# Editing a minibinder against a flavodoxin-like protein

The target was a flavodoxin-like domain-containing protein from a Deltaproteobacteria bacterium.

Target sequence: MKTLIVYYSKTGNTRKVAESFARGLGGEMDIVPLNLSPEGVLKSYESHFTFDAGPYDLICLGAWVMVMRVHPFLAAFIRECRNLEGKKVAVFLTGGATFSRNHAYEDLLHILQEKNVQLIGFSYTSTLLGLTLTKSKLQKVEEFGRQIRKAFEEGR

Starting binder sequence: MRRPSRSEEAERREAARELLEWFLQNIPDSLRRARRDYESGRVDDREVVQFFLELRRNVREALETARELAA

The predicted pose of the binder on its target:
């Protein structure tokens, strides 16, 4: 199993979640932060999100939820990523409000539906007022990573 | 991209504009959803406060990102 982990993080919260997820998942992986450099800048009409999912068996995606939706930079990556169709996908989102989870999940399903992927797991980690992330929340994300590895190996 | 051209700078400004427009287009819908959830009892006062704090953080991030794209 070779894994691609792609995430967008501005304040570090999603990066910490991605690192905990990766620790739980284990195995061979490439971890790629999306960034604002000229090579990584989101463009609506001339995308340079040229990542190729072809070499990977599992694609794991992470970002911050904005206004109850998947962050537009991650949504753009999903739209532009090559050879994503037919891949197994896991998603880990971060946000502030607990009830944003269901709305963000609905948005995620819309985005992924166009790509004909197999979503094998979804995680939403909310932050508390004034806190970034607790050790308990990061531990739950690590366990999510172990669950995704098990699900992948079981052919789900 | 070895050095930004005038067209590349225009593309960055367009990306920043699109990010801000995406955000502005989605705020009214998010407010409508939050109101529905509150009025139906699916969320309580504390959860509404959490949503507004999240919205404040989302606004800050969007503005910071747009500024970085336009710089």
């Amino acid at each position: 199993m070779k894994t691609l982990i792609v995430y967008y993080s501005k304040t570090g919260n999603t990066r910490k979640v991605a690192e905990s997820f990766a620790r739980g998942l284990g195995g061979e992986m490439d971890i790629v932060p999306l960034n604002l450099s000229p090579e990584g800048v989101l463009k609506s009409y001339e995308s340079h999100f040229t990542f190729d999912a072809g070499p990977y068996d599992l694609i794991c995606l992470g970002a911050w939820v904005m206004v109850m939706r998947v962050h537009p930079f991650l949504a753009a990556f999903i739209r532009e990523c090559r050879n994503l169709e037919g891949k197994k996908v896991a998603v880990f989102l971060t946000g502030g409000a607990t009830f944003s989870r269901n709305h963000a999940y609905e948005d995620l399903l819309h985005i992924l539906q166009e790509k004909n992927v197999q979503l094998i797991g979804f995680s939403y980690t909310s932050t508390l007022l004034g806190l970034t992330l607790t050790k308990s929340k990061l531990q739950k994300v690590e366990e999510f990573g172990r669950q995704i590895r098990k699900a992948f190996e079981e052919g789900r | 991209m070895r050095r930004p051209s005038r067209s590349e700078e225009a593309e960055r400004r367009e990306a920043a504009r699109e990010l801000l427009e995406w955000f502005l287009q989605n705020i009214p819908d998010s407010l409508r959803r939050a109101r529905r959830d509150y009025e139906s009892g699916r969320v309580d006062d504390r959860e509404v406060v959490q949503f507004f704090l999240e919205l404040r953080r989302n606004v800050r991030e969007a503005l910071e990102t747009a500024r970085e794209l336009a710089a």

All structures and binding effects described here were computed, and none was measured.

Step 1. The starting binder, as the first template, received A to Q at position 34 and E to M at position 61. A34 had rested against target F99, while E61 had only grazed target K10, W64, M66 and H71. The variant was far inferior by the score. It could not be placed reliably on the target, so crowding near F99 and loss of an acid near K10 remained only possible explanations.

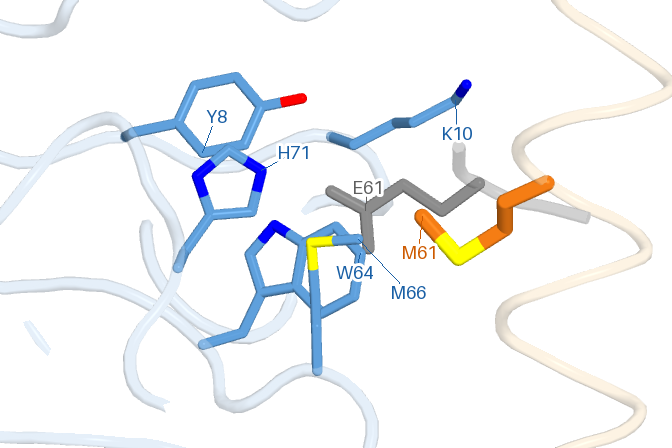
E to M at binder position 61, with the old side chain in gray, the new one in orange, and target Y8, K10, W64, M66 and H71 in blue. Each close-up shows one of several predicted models, with close polar atoms joined by dashes; a bond that most other predictions lack is treated as absent in the text.

Step 2. The edits were A to I at position 34, beside target F99, and N to E at position 58. N58 had lain against target M66 and formed a hydrogen bond to the backbone of target V67. Predicted binding became far weaker, and no dependable complex emerged. Glutamate is longer than asparagine, charged and normally unable to donate a hydrogen bond, so it may have suited this backbone site poorly.

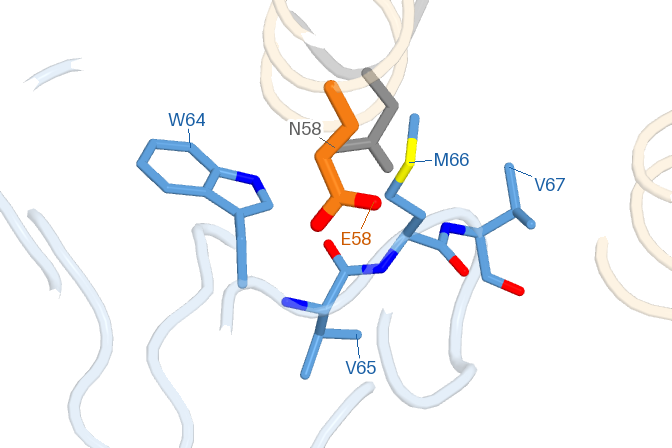
N to E at binder position 58, overlaid on the template's pose beside target W64, V65, M66 and V67.

Step 3. This step combined R to K at position 33 with E to I at position 54. R33 had touched target M68 and H103, close to the like charge of target R69. E54 had made hydrogen bonds to target S100 and the backbone of target G96. The variant was superior by the score and became the template. K33 kept the M68 and H103 contacts without the close approach to R69, and I54 settled against target G96 and L128. Binder A62 also met target M66, while binder M1 left target P38. Less repulsion, or a nonpolar side chain replacing an acid that is costly to desolvate, could have explained the gain.

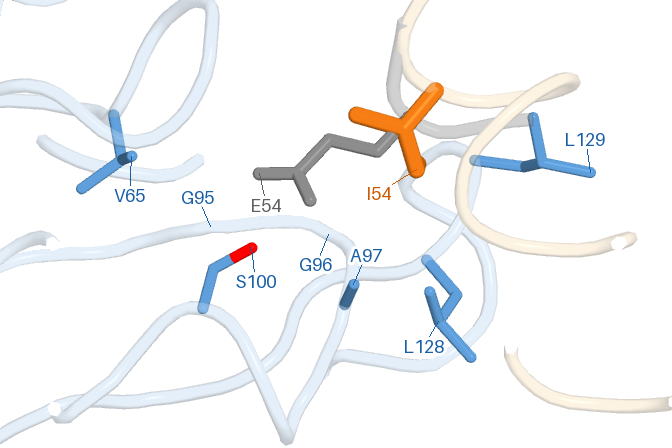
E to I at binder position 54, with target G96, A97, S100, L128 and L129.

Step 4. E to Y at position 47 was paired with E to W at position 61. In the template, E47 had contacted target F99, and E61 target W64. The pair proved far inferior by the score and yielded no trustworthy pose. Although both positions faced aromatic residues, there may have been too little room for added rings.

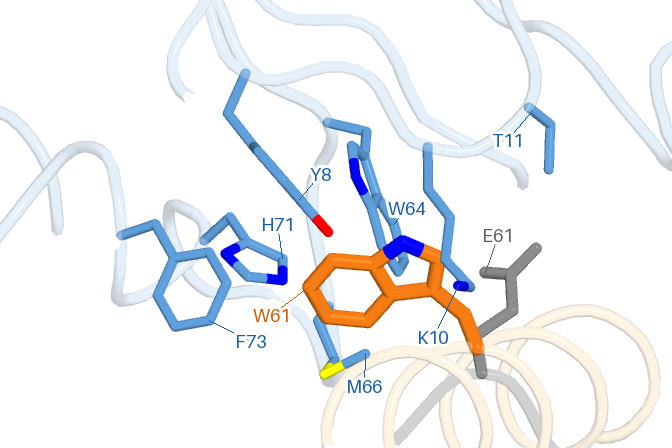
E to W at binder position 61, overlaid on the template's pose near target K10, W64, M66 and H71.

Step 5. The edits were A to V at position 15 and A to F at position 62. A15 had lacked a steady partner, whereas A62 had touched target M66. Predicted binding was weaker. V15 only brushed target F73, and F62 scarcely reached M66. Binder L19 gained contact with target P72 and F73, but binder E61 lost target W64. The larger side chains seemed to disturb the fit while adding little packing of their own.

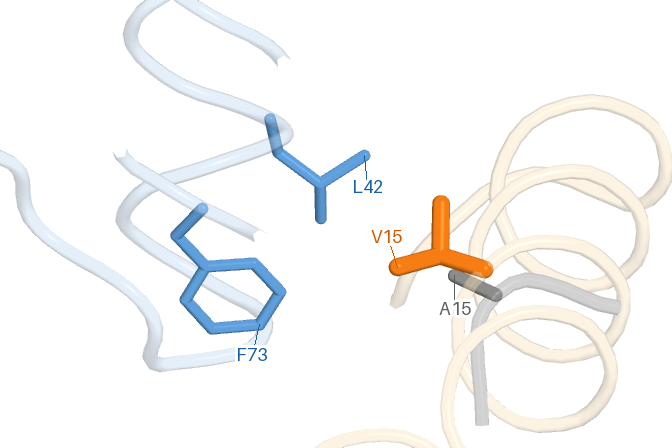
A to V at binder position 15, with target L42 and F73.

Step 6. D to G at position 37 accompanied L to Q at position 69. D37 had formed a hydrogen bond with target H103, and L69 had lightly touched target L36 and F73. By the score the result was far inferior, and its placement was uncertain. Glycine removed the bonding side chain and may have loosened the helix, while glutamine was perhaps too polar for its neighbors.

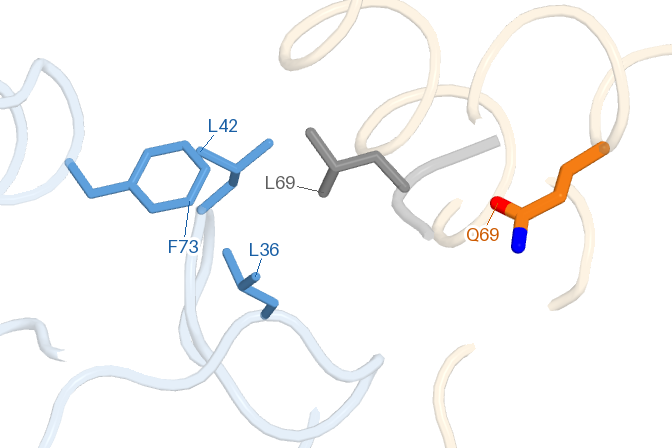
L to Q at binder position 69, shown on the template's pose with target L36, L42 and F73.

Step 7. The template received E to I at position 11 and E to W at position 47. E11 had made no lasting contact, and E47 had leaned on target F99. Predicted binding was much weaker, with no credible pose. As in step 4, a large ring at position 47 was a plausible cause, though it was not tested alone.

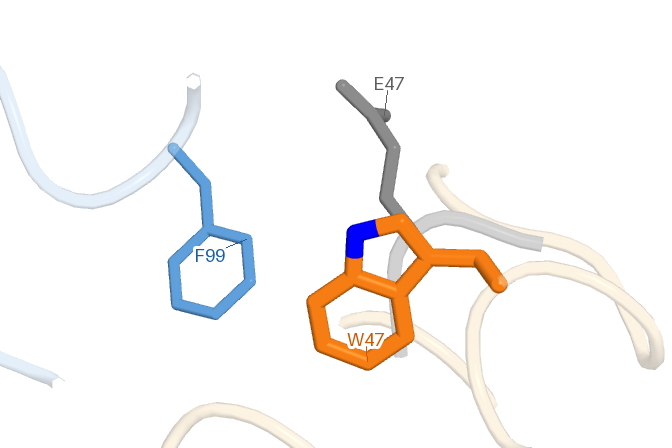
E to W at binder position 47, beside target F99.

Step 8. The edits were F to V at position 23 and N to V at position 58. Both original residues had engaged target M66 and V67, with N58 supplying the backbone hydrogen bond. The variant was far inferior by the score and found no settled position. Valine's side chain could supply neither that bond nor the reach of phenylalanine, and its branching may also have strained the helices.

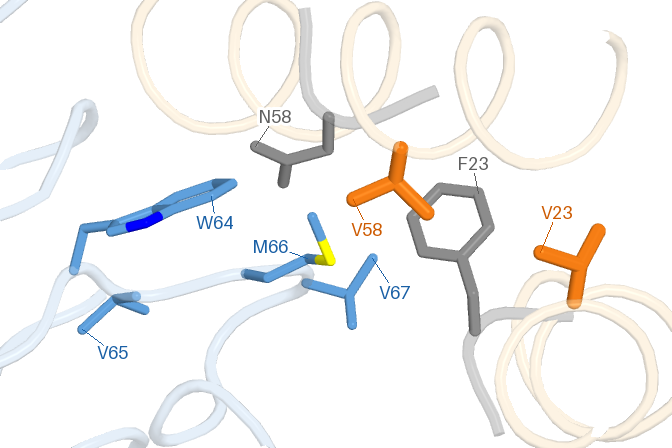
N to V at binder position 58 and F to V at position 23, overlaid on the template's pose with target W64, V65, M66 and V67.

Step 9. S to T at position 30 came with L to A at position 69. S30 had nestled against target V67 and M68, and L69 had skimmed target L36 and F73. Far weaker predicted binding followed, without a reliable structure. The added methyl at position 30 may have crowded a close fit, or the leucine may have mattered more than its light contacts suggested.

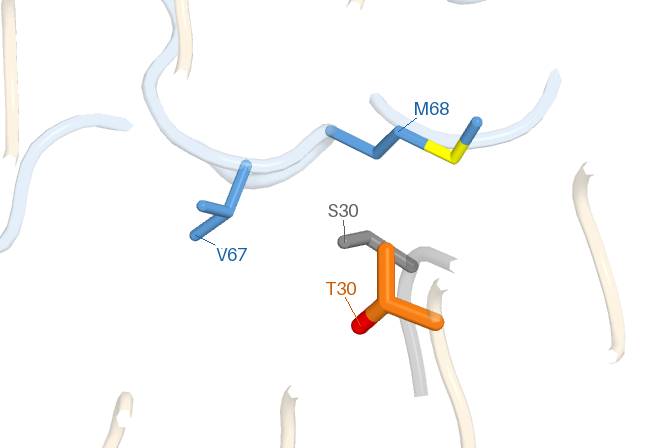
S to T at binder position 30, shown on the template's pose with target V67 and M68.

Step 10. This step joined A to M at position 34 with N to E at position 58. A34 had only grazed target M68 in this template, while N58 had still held target M66 and the V67 backbone. The design was far inferior by the score, and its pose was unresolved. The glutamate shared with step 2 was a likely liability, although both steps also enlarged residue 34.

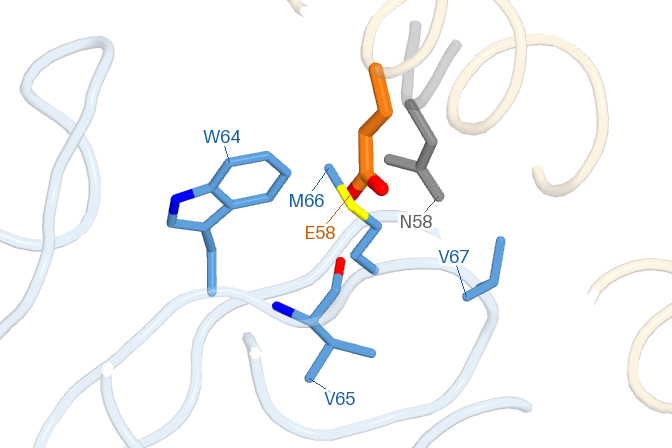
N to E at binder position 58, superimposed on the template's pose near target W64, V65, M66 and V67.

Step 11. The edits were W to S at position 22 and E to Y at position 47. W22 had spread across target M66, V67, R69 and P72, and E47 had touched target F99. Predicted binding was far weaker, and no convincing complex formed. Serine probably left much of the tryptophan's patch uncovered, though the tyrosine could also have contributed.

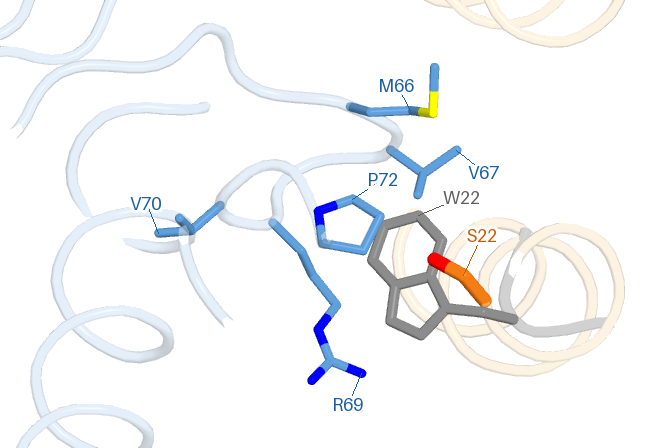
W to S at binder position 22, overlaid on the template's pose with target M66, V67, R69 and P72.

Step 12. A to I at position 34 and N to E at position 58 were tried again, now alongside K33 and I54. A34 had brushed target M68, and N58 had engaged target M66 and V67. Once more the variant was far inferior by the score, with no dependable pose. The edits from step 3 evidently did not compensate for this pair.

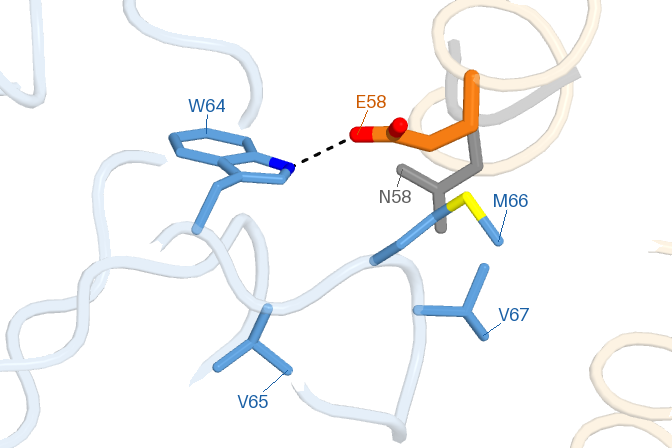
N to E at binder position 58, with target W64, V65, M66 and V67.

Step 13. L to I at position 55 was combined with E to R at position 68. L55 had made glancing contact with target V67, and E68 had formed a salt bridge with target K10. The variant showed much weaker predicted binding and could not be positioned with confidence. Charge reversal beside K10 offered the simplest explanation, but an effect of isoleucine on the helix was not excluded.

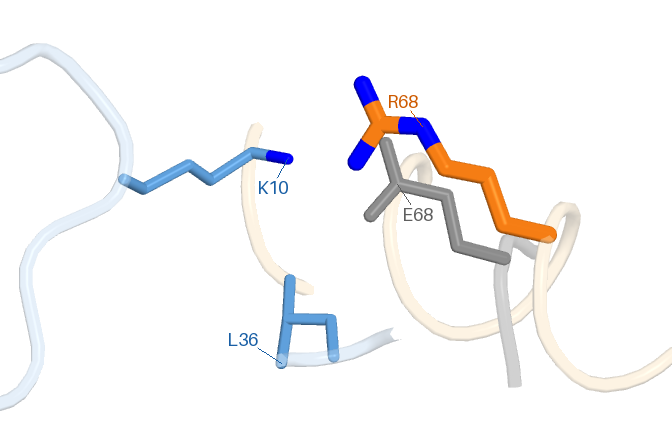
E to R at binder position 68, shown on the template's pose with target K10 and L36.

Step 14. The edits were N to W at position 58 and E to V at position 68. N58 had bonded to the backbone of target V67, and E68 had paired with target K10. The outcome was far inferior by the score. No reliable contacts could be assigned, but valine could not keep the salt bridge, and tryptophan was probably too bulky for the asparagine's site.

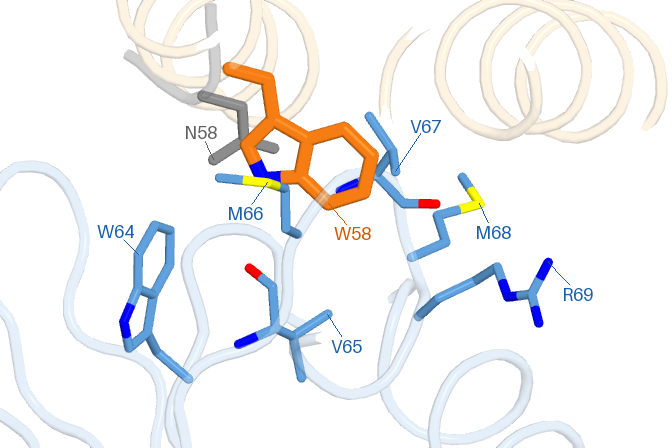
N to W at binder position 58, overlaid on the template's pose along target W64 to R69.

Step 15. R to K at position 2 accompanied F to N at position 23. R2, in a loop, had no regular partner, while F23 had covered target M66 and V67. Predicted binding was weaker. K2 stayed free, N23 hardly reached M66, and the binder shifted. Binder N26 traded its hydrogen bond with target R69 for one with the M66 backbone. Binder F51 and I54 moved onto V67, while binder W22 lost V67 and binder N58 lost M66. Removal of the supporting ring at position 23 probably prompted the rearrangement.

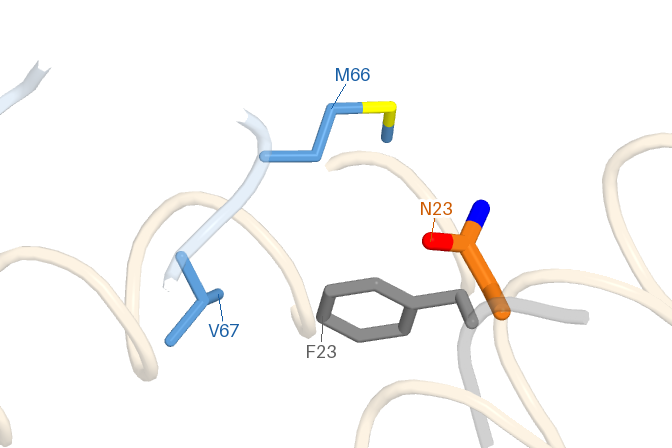
F to N at binder position 23, with target M66 and V67.

Step 16. The template received E to R at position 11 and L to E at position 19. E11 had lacked steady contact, and L19 had just reached target P72 and F73. This variant was far inferior by the score and had no well-defined pose. Such sparse contacts did not explain the size of the loss, though a charge beside that nonpolar patch may have been costly.

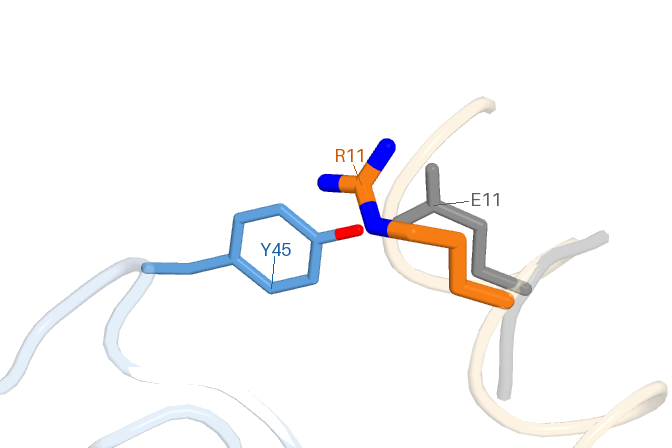
E to R at binder position 11, shown on the template's pose with target Y45.

Step 17. The edits were E to D at position 47 and Q to L at position 50. E47 had rested on target F99, while Q50 had only brushed target L128. Predicted binding was stronger, and both edits were kept. D47 retained F99, and L50 fitted against target A97, F99 and L129, although binder A62 lost target M66. The leucine's nonpolar packing was a likely reason, but its effect was not separated from that of the shorter acid.

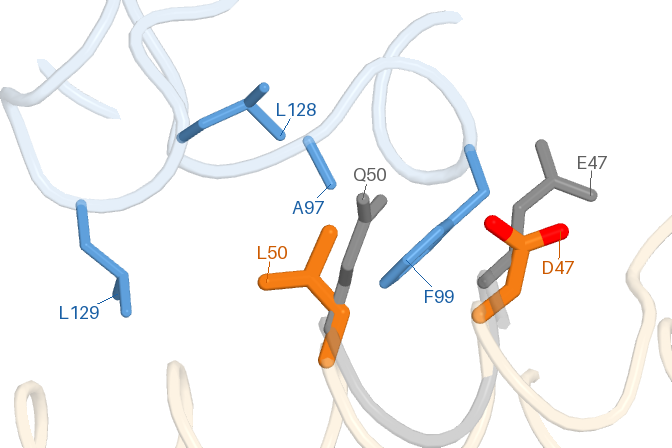
Q to L at binder position 50 and E to D at position 47, with target A97, F99, L128 and L129.

The best design overall carried K33 and I54 from step 3 and D47 and L50 from step 17, and it was far superior to the start by the score.

Final binder sequence: MRRPSRSEEAERREAARELLEWFLQNIPDSLRKARRDYESGRVDDRDVVLFFLILRRNVREALETARELAA

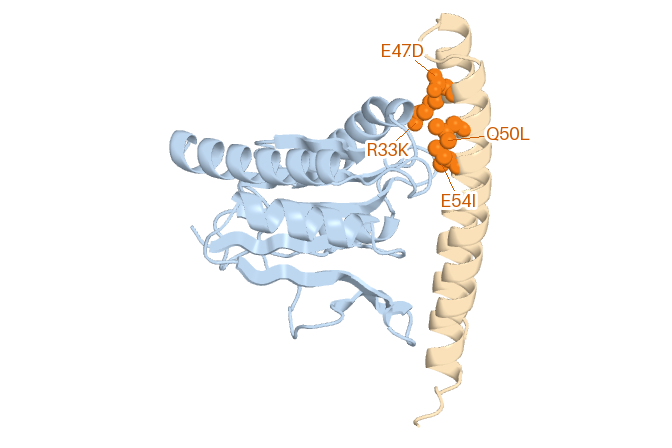
The whole final complex, with the target in pale blue, the binder in pale orange, and side chains that differ from the start as orange spheres.

The predictions favored a binder that enclosed target M66 to R69 with aromatic side chains at positions 22, 23 and 51, a small residue at 30, and hydrogen-bonding asparagines at 26 and 58. They also favored aliphatic residues at 50 and 54 against the patch formed by target G96, A97, F99 and L129, together with lysine at 33 and aspartate at 47. Acids served the edges, where binder D37 bonded to target H103 and binder E64 and E68 paired with target K10.

Predicted binding was weaker in every variant that replaced binder N58 or E68, removed a ring at 22 or 23, enlarged A34, or put an aromatic residue at 47. The same held for the replacements tried at binder E61 and L69. Because the edits always came in pairs, these patterns marked changes to avoid without establishing the cost of any single one.